How does a binder grip a helix whose exposed isoleucines sit among charged and polar side chains? The greasy atoms favor burial, while their neighbors need new partners for any water they give up. That is the problem posed by a helix-and-loop site on this target, a sporulation initiation factor Spo0A C-terminal domain-containing protein from Eubacteriales.

The target's sequence: MRQKIQLLLHRAGVFNYYCGYQYFIRSVELAVQDPDRLQSIQKEIYIIVASEFRTTITSVERDIRTIRDVMMKNGGEQLLIQMTGSSAWSHKVPYPRDLIAIFCDYLLRECC

The starting binder, a nanobody: EVQLVESGGGLVQAGGSLRLSCVASGIDVSDAILAWYRQPPGNERDWVATIYESRTYYADSVKGRFTVSRDNAKNTLYLQMNSLEPEDTATYYCWDHDRDIWGQGTLVTVSS

Backbone model:
Amino acid sequence: MRQKIQLLLHRAGVFNYYCGYQYFIRSVELAVQDPDRLQSIQKEIYIIVASEFRTTITSVERDIRTIRDVMMKNGGEQLLIQMTGSSAWSHKVPYPRDLIAIFCDYLLRECC
Amino acid sequence: EVQLVESGGGLVQAGGSLRLSCVASGIDVSDAILAWYRQPPGNERDWVATIYESRTYYADSVKGRFTVSRDNAKNTLYLQMNSLEPEDTATYYCWDHDRDIWGQGTLVTVSS
């Protein structure tokens, strides 16, 4: 699971030296365990990530937003089109929640 | 000023129970994001449990054995610890998430 998330992030120019790298991976893992957590991401995902890493929800959100920005600068729209099958990502920027959901759905489909 | 004071630690046999208290002053416990962390001898602080509004969150290692709660009238956070194991031996701290304030800790020793 984690290695697949890392490979996808590396394709989009996101590496372990970015703030939020570990927060994003952990957020995707929590979403895969229980996708209903995505309905209230701050209270179902970000608080757990913030607690595990001894930081704040605000820092987790900010640093995951940076992950999104790096991805979109490094061909992330093509990656998202591949992962979702939708050309919509050629002309819109995902919210961080959308990005976590896309990775979650992709990993669940690839598992089956 | 905001202060957090833990109490209730002590020596307990494996399989036993103990309730920790964290009395807050300078904040309203009902409005705060509060957490318990523990530091085993010679190790880093590990997350134990968090309470946020009506929701509670637990580390996997304590889920089902520990319960976090609060008493707004006494402005106090509790940690009920059941089925204690020697691995639960640590200094337990309460933490205010938004203010980044720690208590001084209370030592729990679980003997076999």

All structures and binding effects described here are computed predictions rather than measurements. Residues are numbered sequentially along each chain, without an antibody numbering scheme.

At the outset, the nanobody's CDR2 loop lies against the helix, where its E53 and R55 form salt bridges with target K43 and E44, respectively. Framework residues Y37 and W47 cover target I48, S51, E52 and R54, while CDR3 reaches target T56 and I57. Each candidate makes one mutation in the best design so far.

What does I33→K do in CDR1, where the binder's isoleucine only grazes target I47 and I57? Predicted binding is weaker. The candidate has no reliably modelled pose, but a charge may be unwelcome beside these hydrophobic residues.

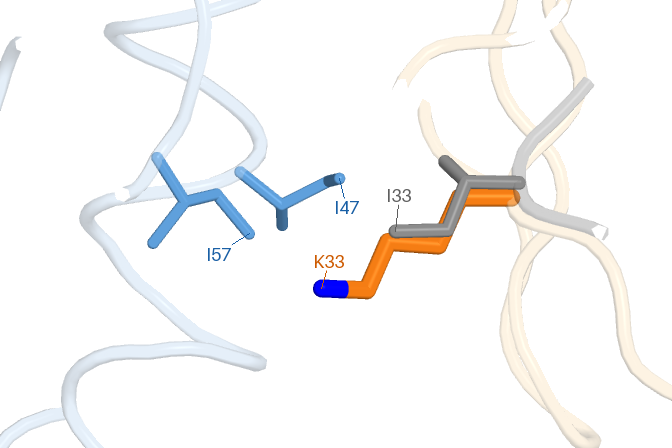
I33→K near target I47 and I57, with the old side chain gray, the new one orange and target residues blue. Here and below, any dashes link polar atoms that lie close in one sampled model; the description keeps to bonds found in a majority of the models.

How about I33→V, which keeps that glancing side chain hydrophobic but removes a carbon? Predicted affinity falls, and the binding geometry is uncertain. Taken with the lysine result, this suggests that isoleucine's particular shape matters even at the fringe of the interface.

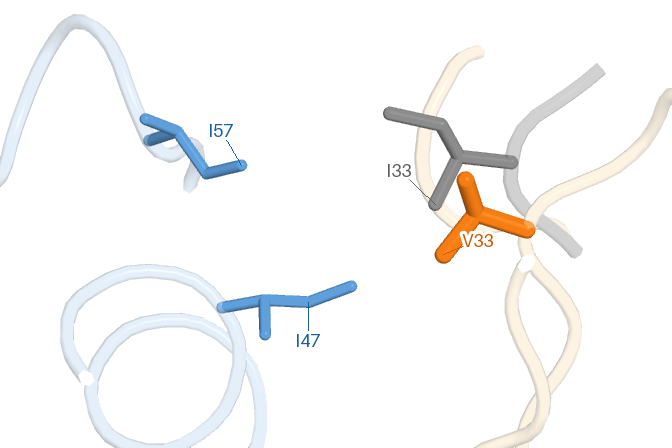
I33→V beside target I47 and I57.

In CDR2, binder Y52 rests against target K43. What happens when Y52→T trades its ring for a short side chain with a hydroxyl? The modelled interaction gets weaker. No dependable pose emerges, though threonine plausibly lacks the reach of the ring.

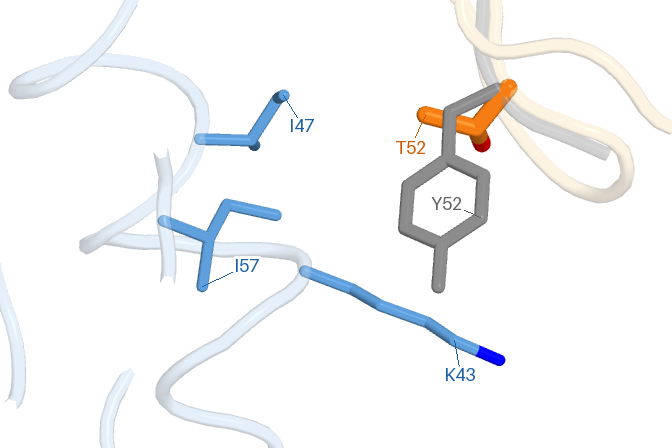
Y52→T laid onto the earlier design's pose, with target K43, I47 and I57.

Can the longer glutamine of Y52→Q take over the tyrosine's contact with target K43? The result is a predicted loss. Its contacts cannot be assigned with confidence, but a flexible amide may be a poor substitute for a broad, rigid surface.

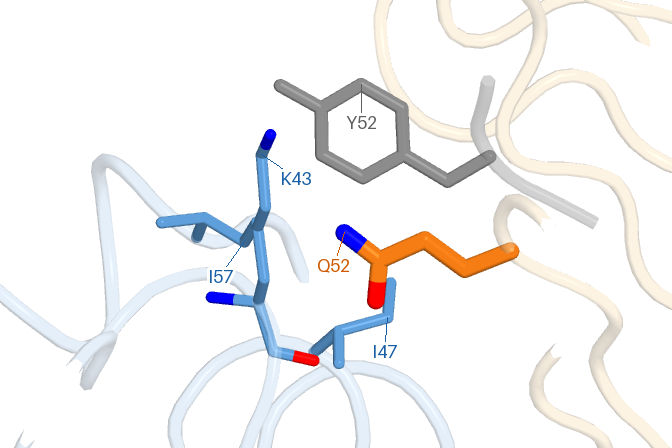
Y52→Q with target K43, I47 and I57.

And Y52→N, which puts a more compact amide where the ring meets target K43? This is predicted to destabilize the complex, again without a trustworthy pose. Polarity alone apparently does not reproduce what tyrosine offers, so binder Y52 stays.

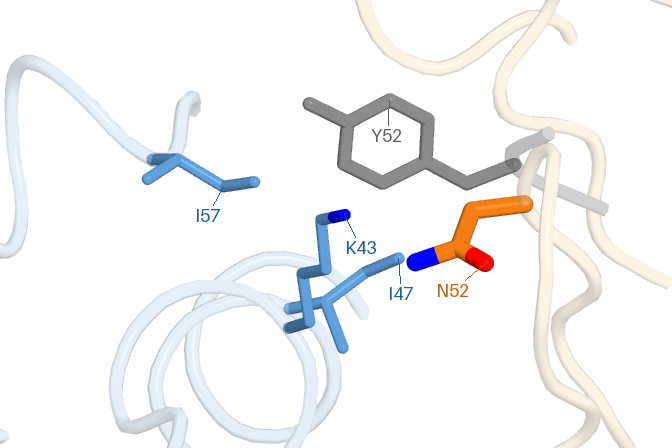
Y52→N near target K43, I47 and I57.

Binder T50, also in CDR2, touches target I47 and hydrogen-bonds to target S51. What comes of making it fully hydrophobic with T50→I? Predicted binding is weaker. The new arrangement is unclear, but isoleucine is bulkier and has no hydroxyl for that bond, and either difference could be costly.

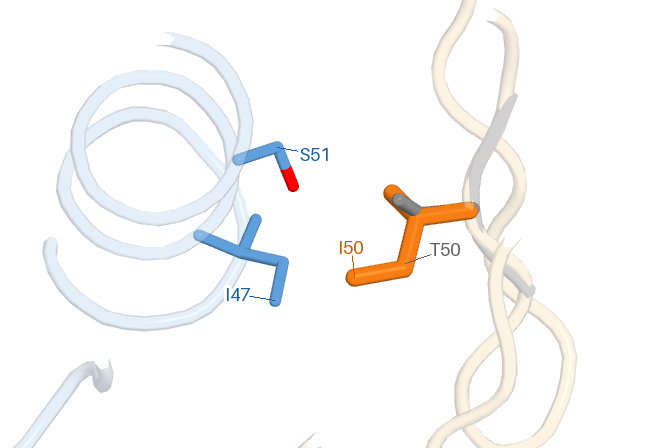
T50→I overlaid on the earlier design's pose, with target I47 and S51.

Does D31→T matter, given that this CDR1 aspartate makes no lasting contact with the target? Predicted affinity rises. The threonine makes no lasting contact either, so the contacts do not explain the gain. This candidate becomes the best design so far, and T31 is carried forward.

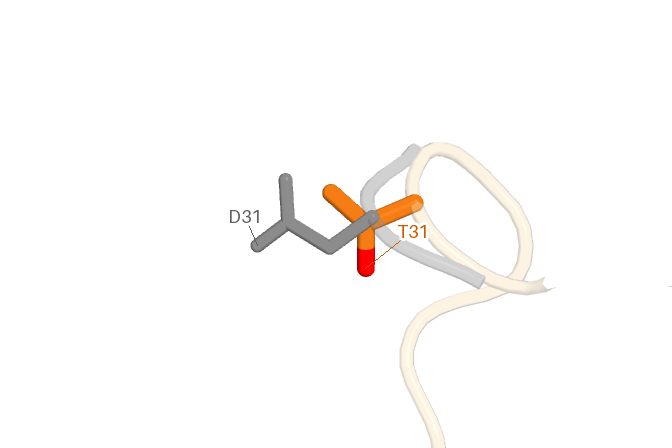
D31→T, with no target residue close enough to be drawn.

Binder Y57 in CDR2 lies across target K43, I47 and I48 and hydrogen-bonds to the backbone of that lysine. How does Y57→D fare? The modelled interaction gets much weaker, with no reliable placement of the nanobody. A short, charged side chain probably cannot cover the isoleucines, whatever attraction the nearby lysine offers.

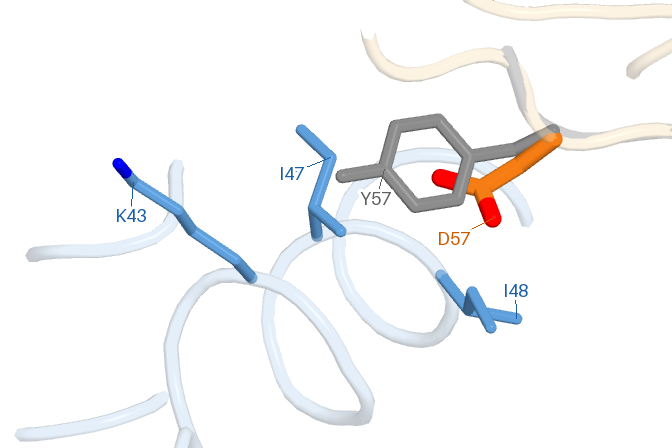
Y57→D laid onto the earlier design's pose, with target K43, I47 and I48.

What if Y57→W offers the same patch, target K43, I47 and I48, a larger aromatic ring? The predicted loss is large. With the pose unresolved, one reasonable guess is that tryptophan fits the space differently and cannot reproduce tyrosine's hydrogen bond to the backbone.

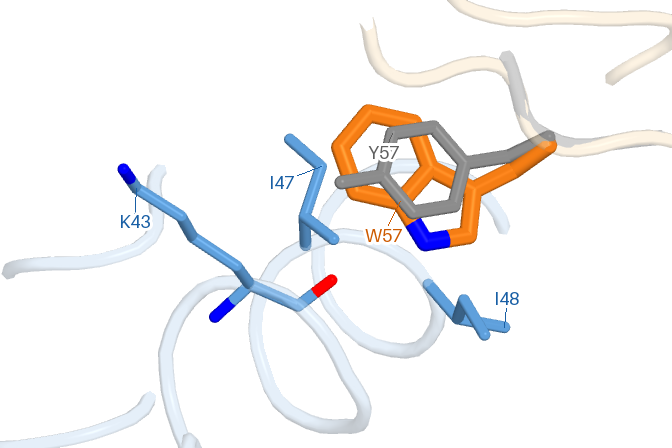
Y57→W overlaid on the earlier design's pose, beside target K43, I47 and I48.

Over in CDR3, binder H97 leans on target T56 and hydrogen-bonds to the backbone of target I57. What follows from H97→M, which swaps a polar ring for a flexible, nonpolar chain? Predicted binding is much stronger, and M97 joins T31 in the best design so far.

Methionine gives up the hydrogen bond but nestles against target A50 as well as T56. Elsewhere, binder W95 gains contact with target R54 and T55, while binder Y52 loses its contact with target K43. Better packing around CDR3 seems to outweigh what is surrendered.

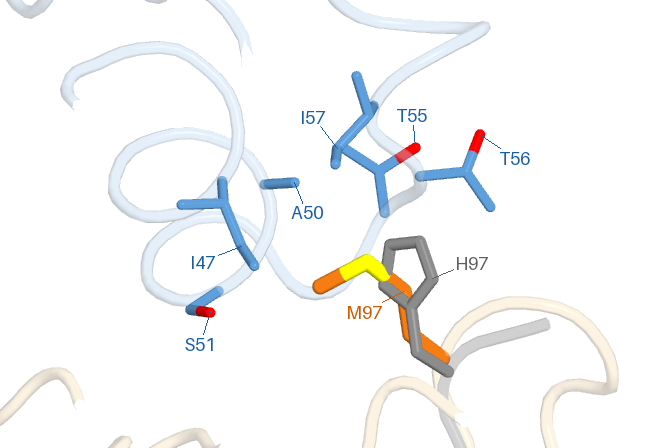
H97→M among target I47, A50, S51, T55, T56 and I57.

With binder W95 now lying against target R54 and T55, what is the effect of shrinking it through W95→T? Predicted affinity falls sharply. Threonine keeps no steady hold on the target, and binder M97 exchanges its contact with target T56 for one with target S51. The large ring probably both covers the target loop and helps position the methionine.

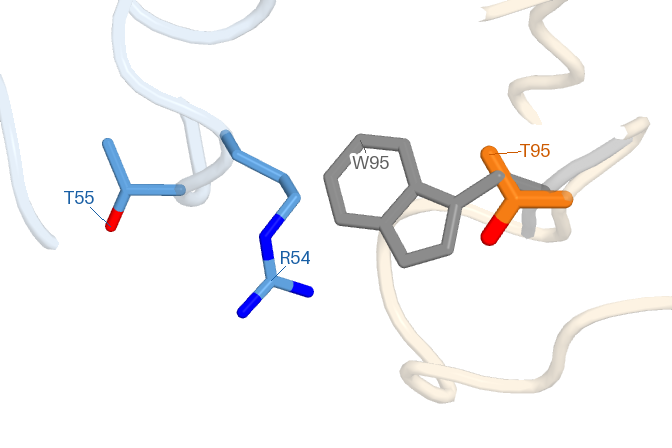
W95→T with target R54 and T55.

Does T50→I behave differently now that T31 and M97 are in the binder? The threonine still touches target I47 and bonds to target S51, and replacing it is predicted to destabilize the complex greatly. No clear pose is found, but the intervening mutations evidently do not make this threonine dispensable.

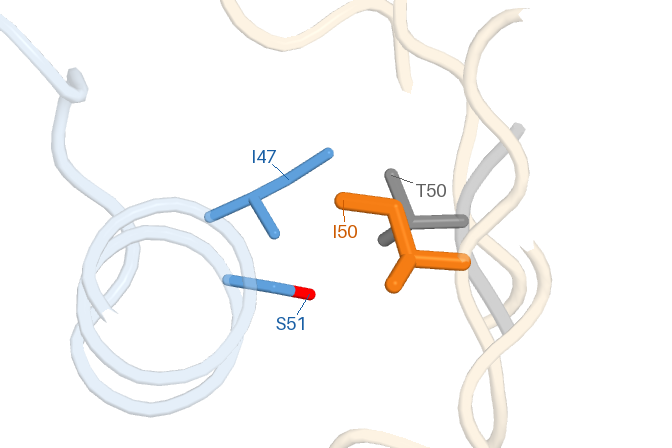
T50→I in the updated binder, beside target I47 and S51.

Binder M97 sits against target A50 and T56. How does the site take M97→R, another long side chain but one with a charged tip? The modelled interaction gets far weaker, and the geometry becomes uncertain. Arginine's bulky, strongly hydrated end may be hard to fit where methionine does better than histidine.

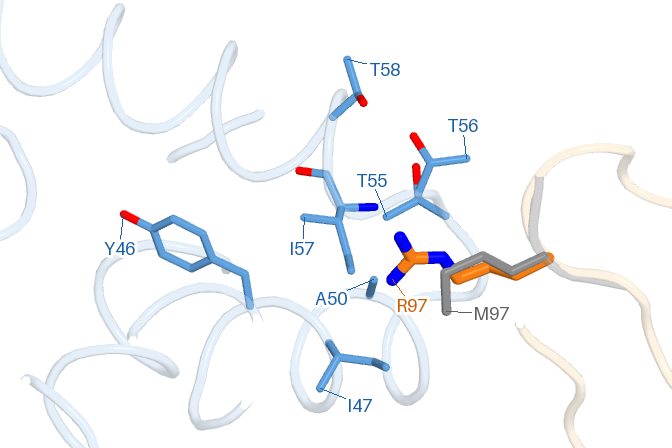
M97→R laid onto the earlier design's pose, with target Y46, I47, A50, T55, T56, I57 and T58.

In the best design so far, binder Y52 contacts target I47. What does Y52→R change? Predicted binding is weaker. Arginine still reaches target I47, but the salt bridge between binder E53 and target K43 disappears. The added positive charge may repel the lysine or compete for the glutamate.

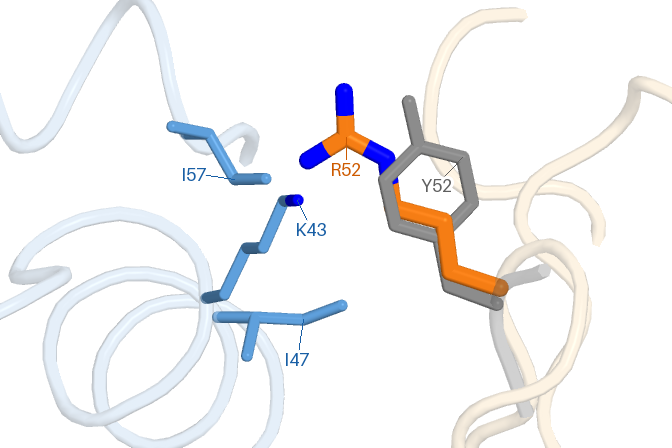
Y52→R near target K43, I47 and I57.

Could Y57→L serve in place of the tyrosine that covers target K43, I47 and I48 and bonds to the backbone? It brings a large predicted loss. Leucine keeps contact with the isoleucines but loses both the packing and the hydrogen bond at target K43, and binder R55 also stops touching that lysine. Together with aspartate and tryptophan, this suggests that the position needs tyrosine's combination of shape and hydroxyl.

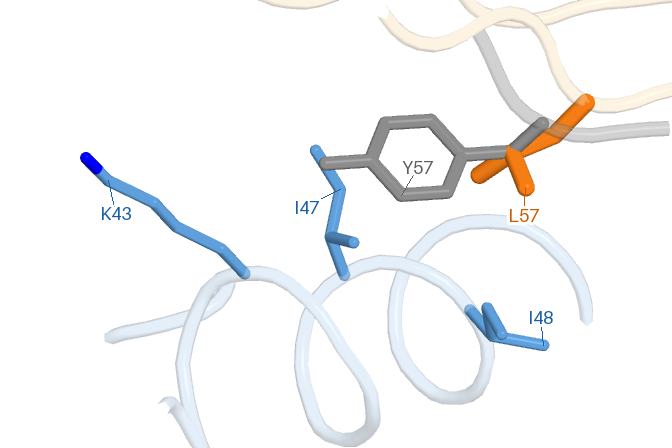
Y57→L with target K43, I47 and I48.

What about T50→Q, which keeps hydrogen-bonding ability where the binder's threonine meets target I47 and S51? Predicted affinity falls steeply. The contacts cannot be read reliably, but glutamine may be too long to place its polar group where the hydroxyl sits.

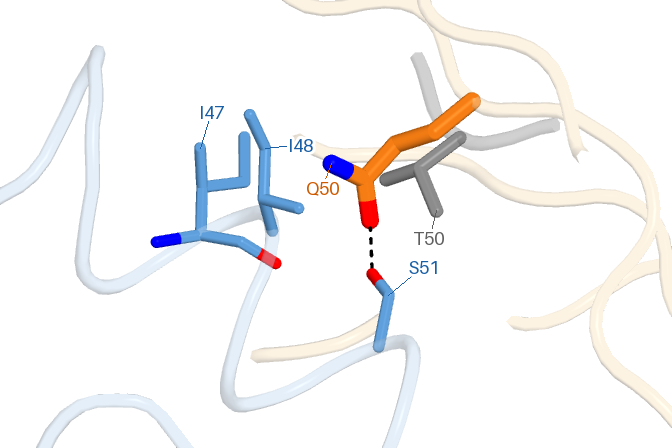
T50→Q beside target I47, I48 and S51.

Would the polar ring introduced by T50→H suit the same contact with target I47 and bond to target S51? Predicted binding is much weaker, with no settled pose. Every replacement tried here is larger than threonine, which points to a tight space suited to a small hydrogen-bonding residue.

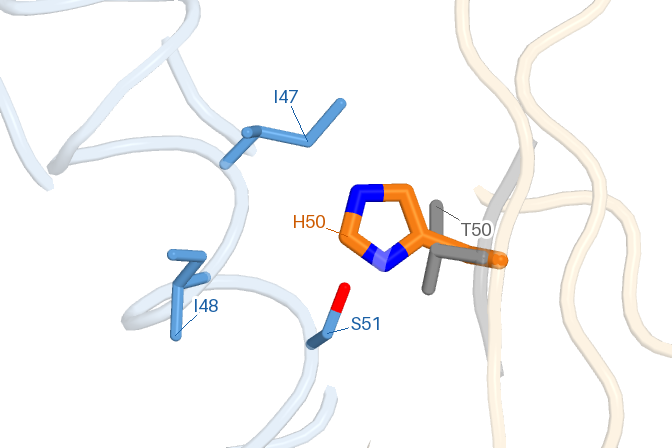
T50→H overlaid on the earlier design's pose, with target I47, I48 and S51.

Since binder Y52 rests on the hydrophobic target I47, how does the purely hydrophobic Y52→I perform? The modelled interaction gets much weaker. Isoleucine makes no persistent contact with the target, probably because its short, branched shape cannot span the distance that the ring does.

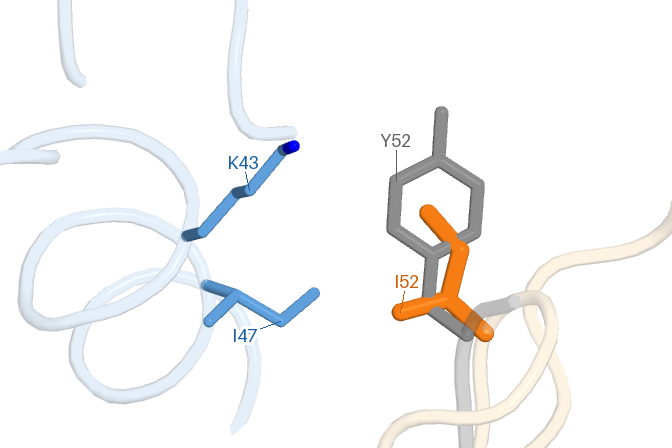
Y52→I near target K43 and I47.

The best design overall carries D31→T and H97→M, and its predicted binding is much stronger than that of the starting nanobody, with a confidently modelled interface.

Its sequence: EVQLVESGGGLVQAGGSLRLSCVASGIDVSTAILAWYRQPPGNERDWVATIYESRTYYADSVKGRFTVSRDNAKNTLYLQMNSLEPEDTATYYCWDMDRDIWGQGTLVTVSS

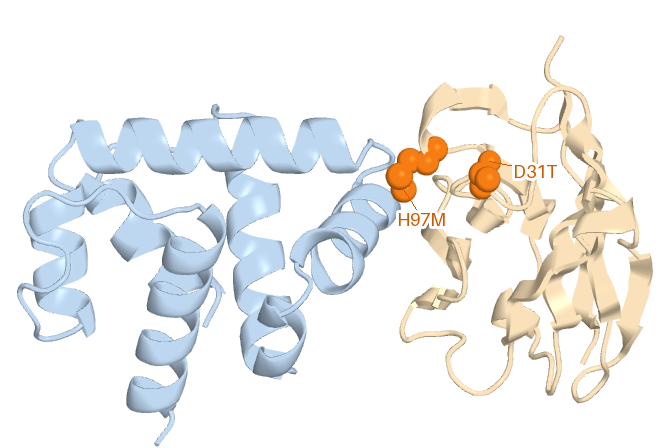
The whole final complex, with the target pale blue, the binder pale orange and the side chains from D31→T and H97→M as orange spheres.

So what does this target want? Along the helix, the predictions favor packing combined with well-placed polar groups. Binder Y57 covers target I47 and I48 while bonding to the backbone, the small binder T50 bonds to target S51, and binder Y52 reaches target I47. Beside them, binder E53 and R55 pair with target K43 and E44. These salt bridges, like the framework contacts from Y37, W47 and W102, appear in the final model but are not tested by mutating those residues.

Toward the target loop, the predictions favor a broad aromatic side chain at binder position 95 and a flexible, nonpolar methionine at 97. In CDR1 they prefer isoleucine at 33 and, for reasons the contacts leave open, threonine over aspartate at 31. They argue against enlarging binder T50, shrinking W95, replacing Y52 or Y57, or adding positive charge at 33, 52 or 97. Hydrophobicity alone appears insufficient here, because a side chain also needs the reach and shape to meet its partner.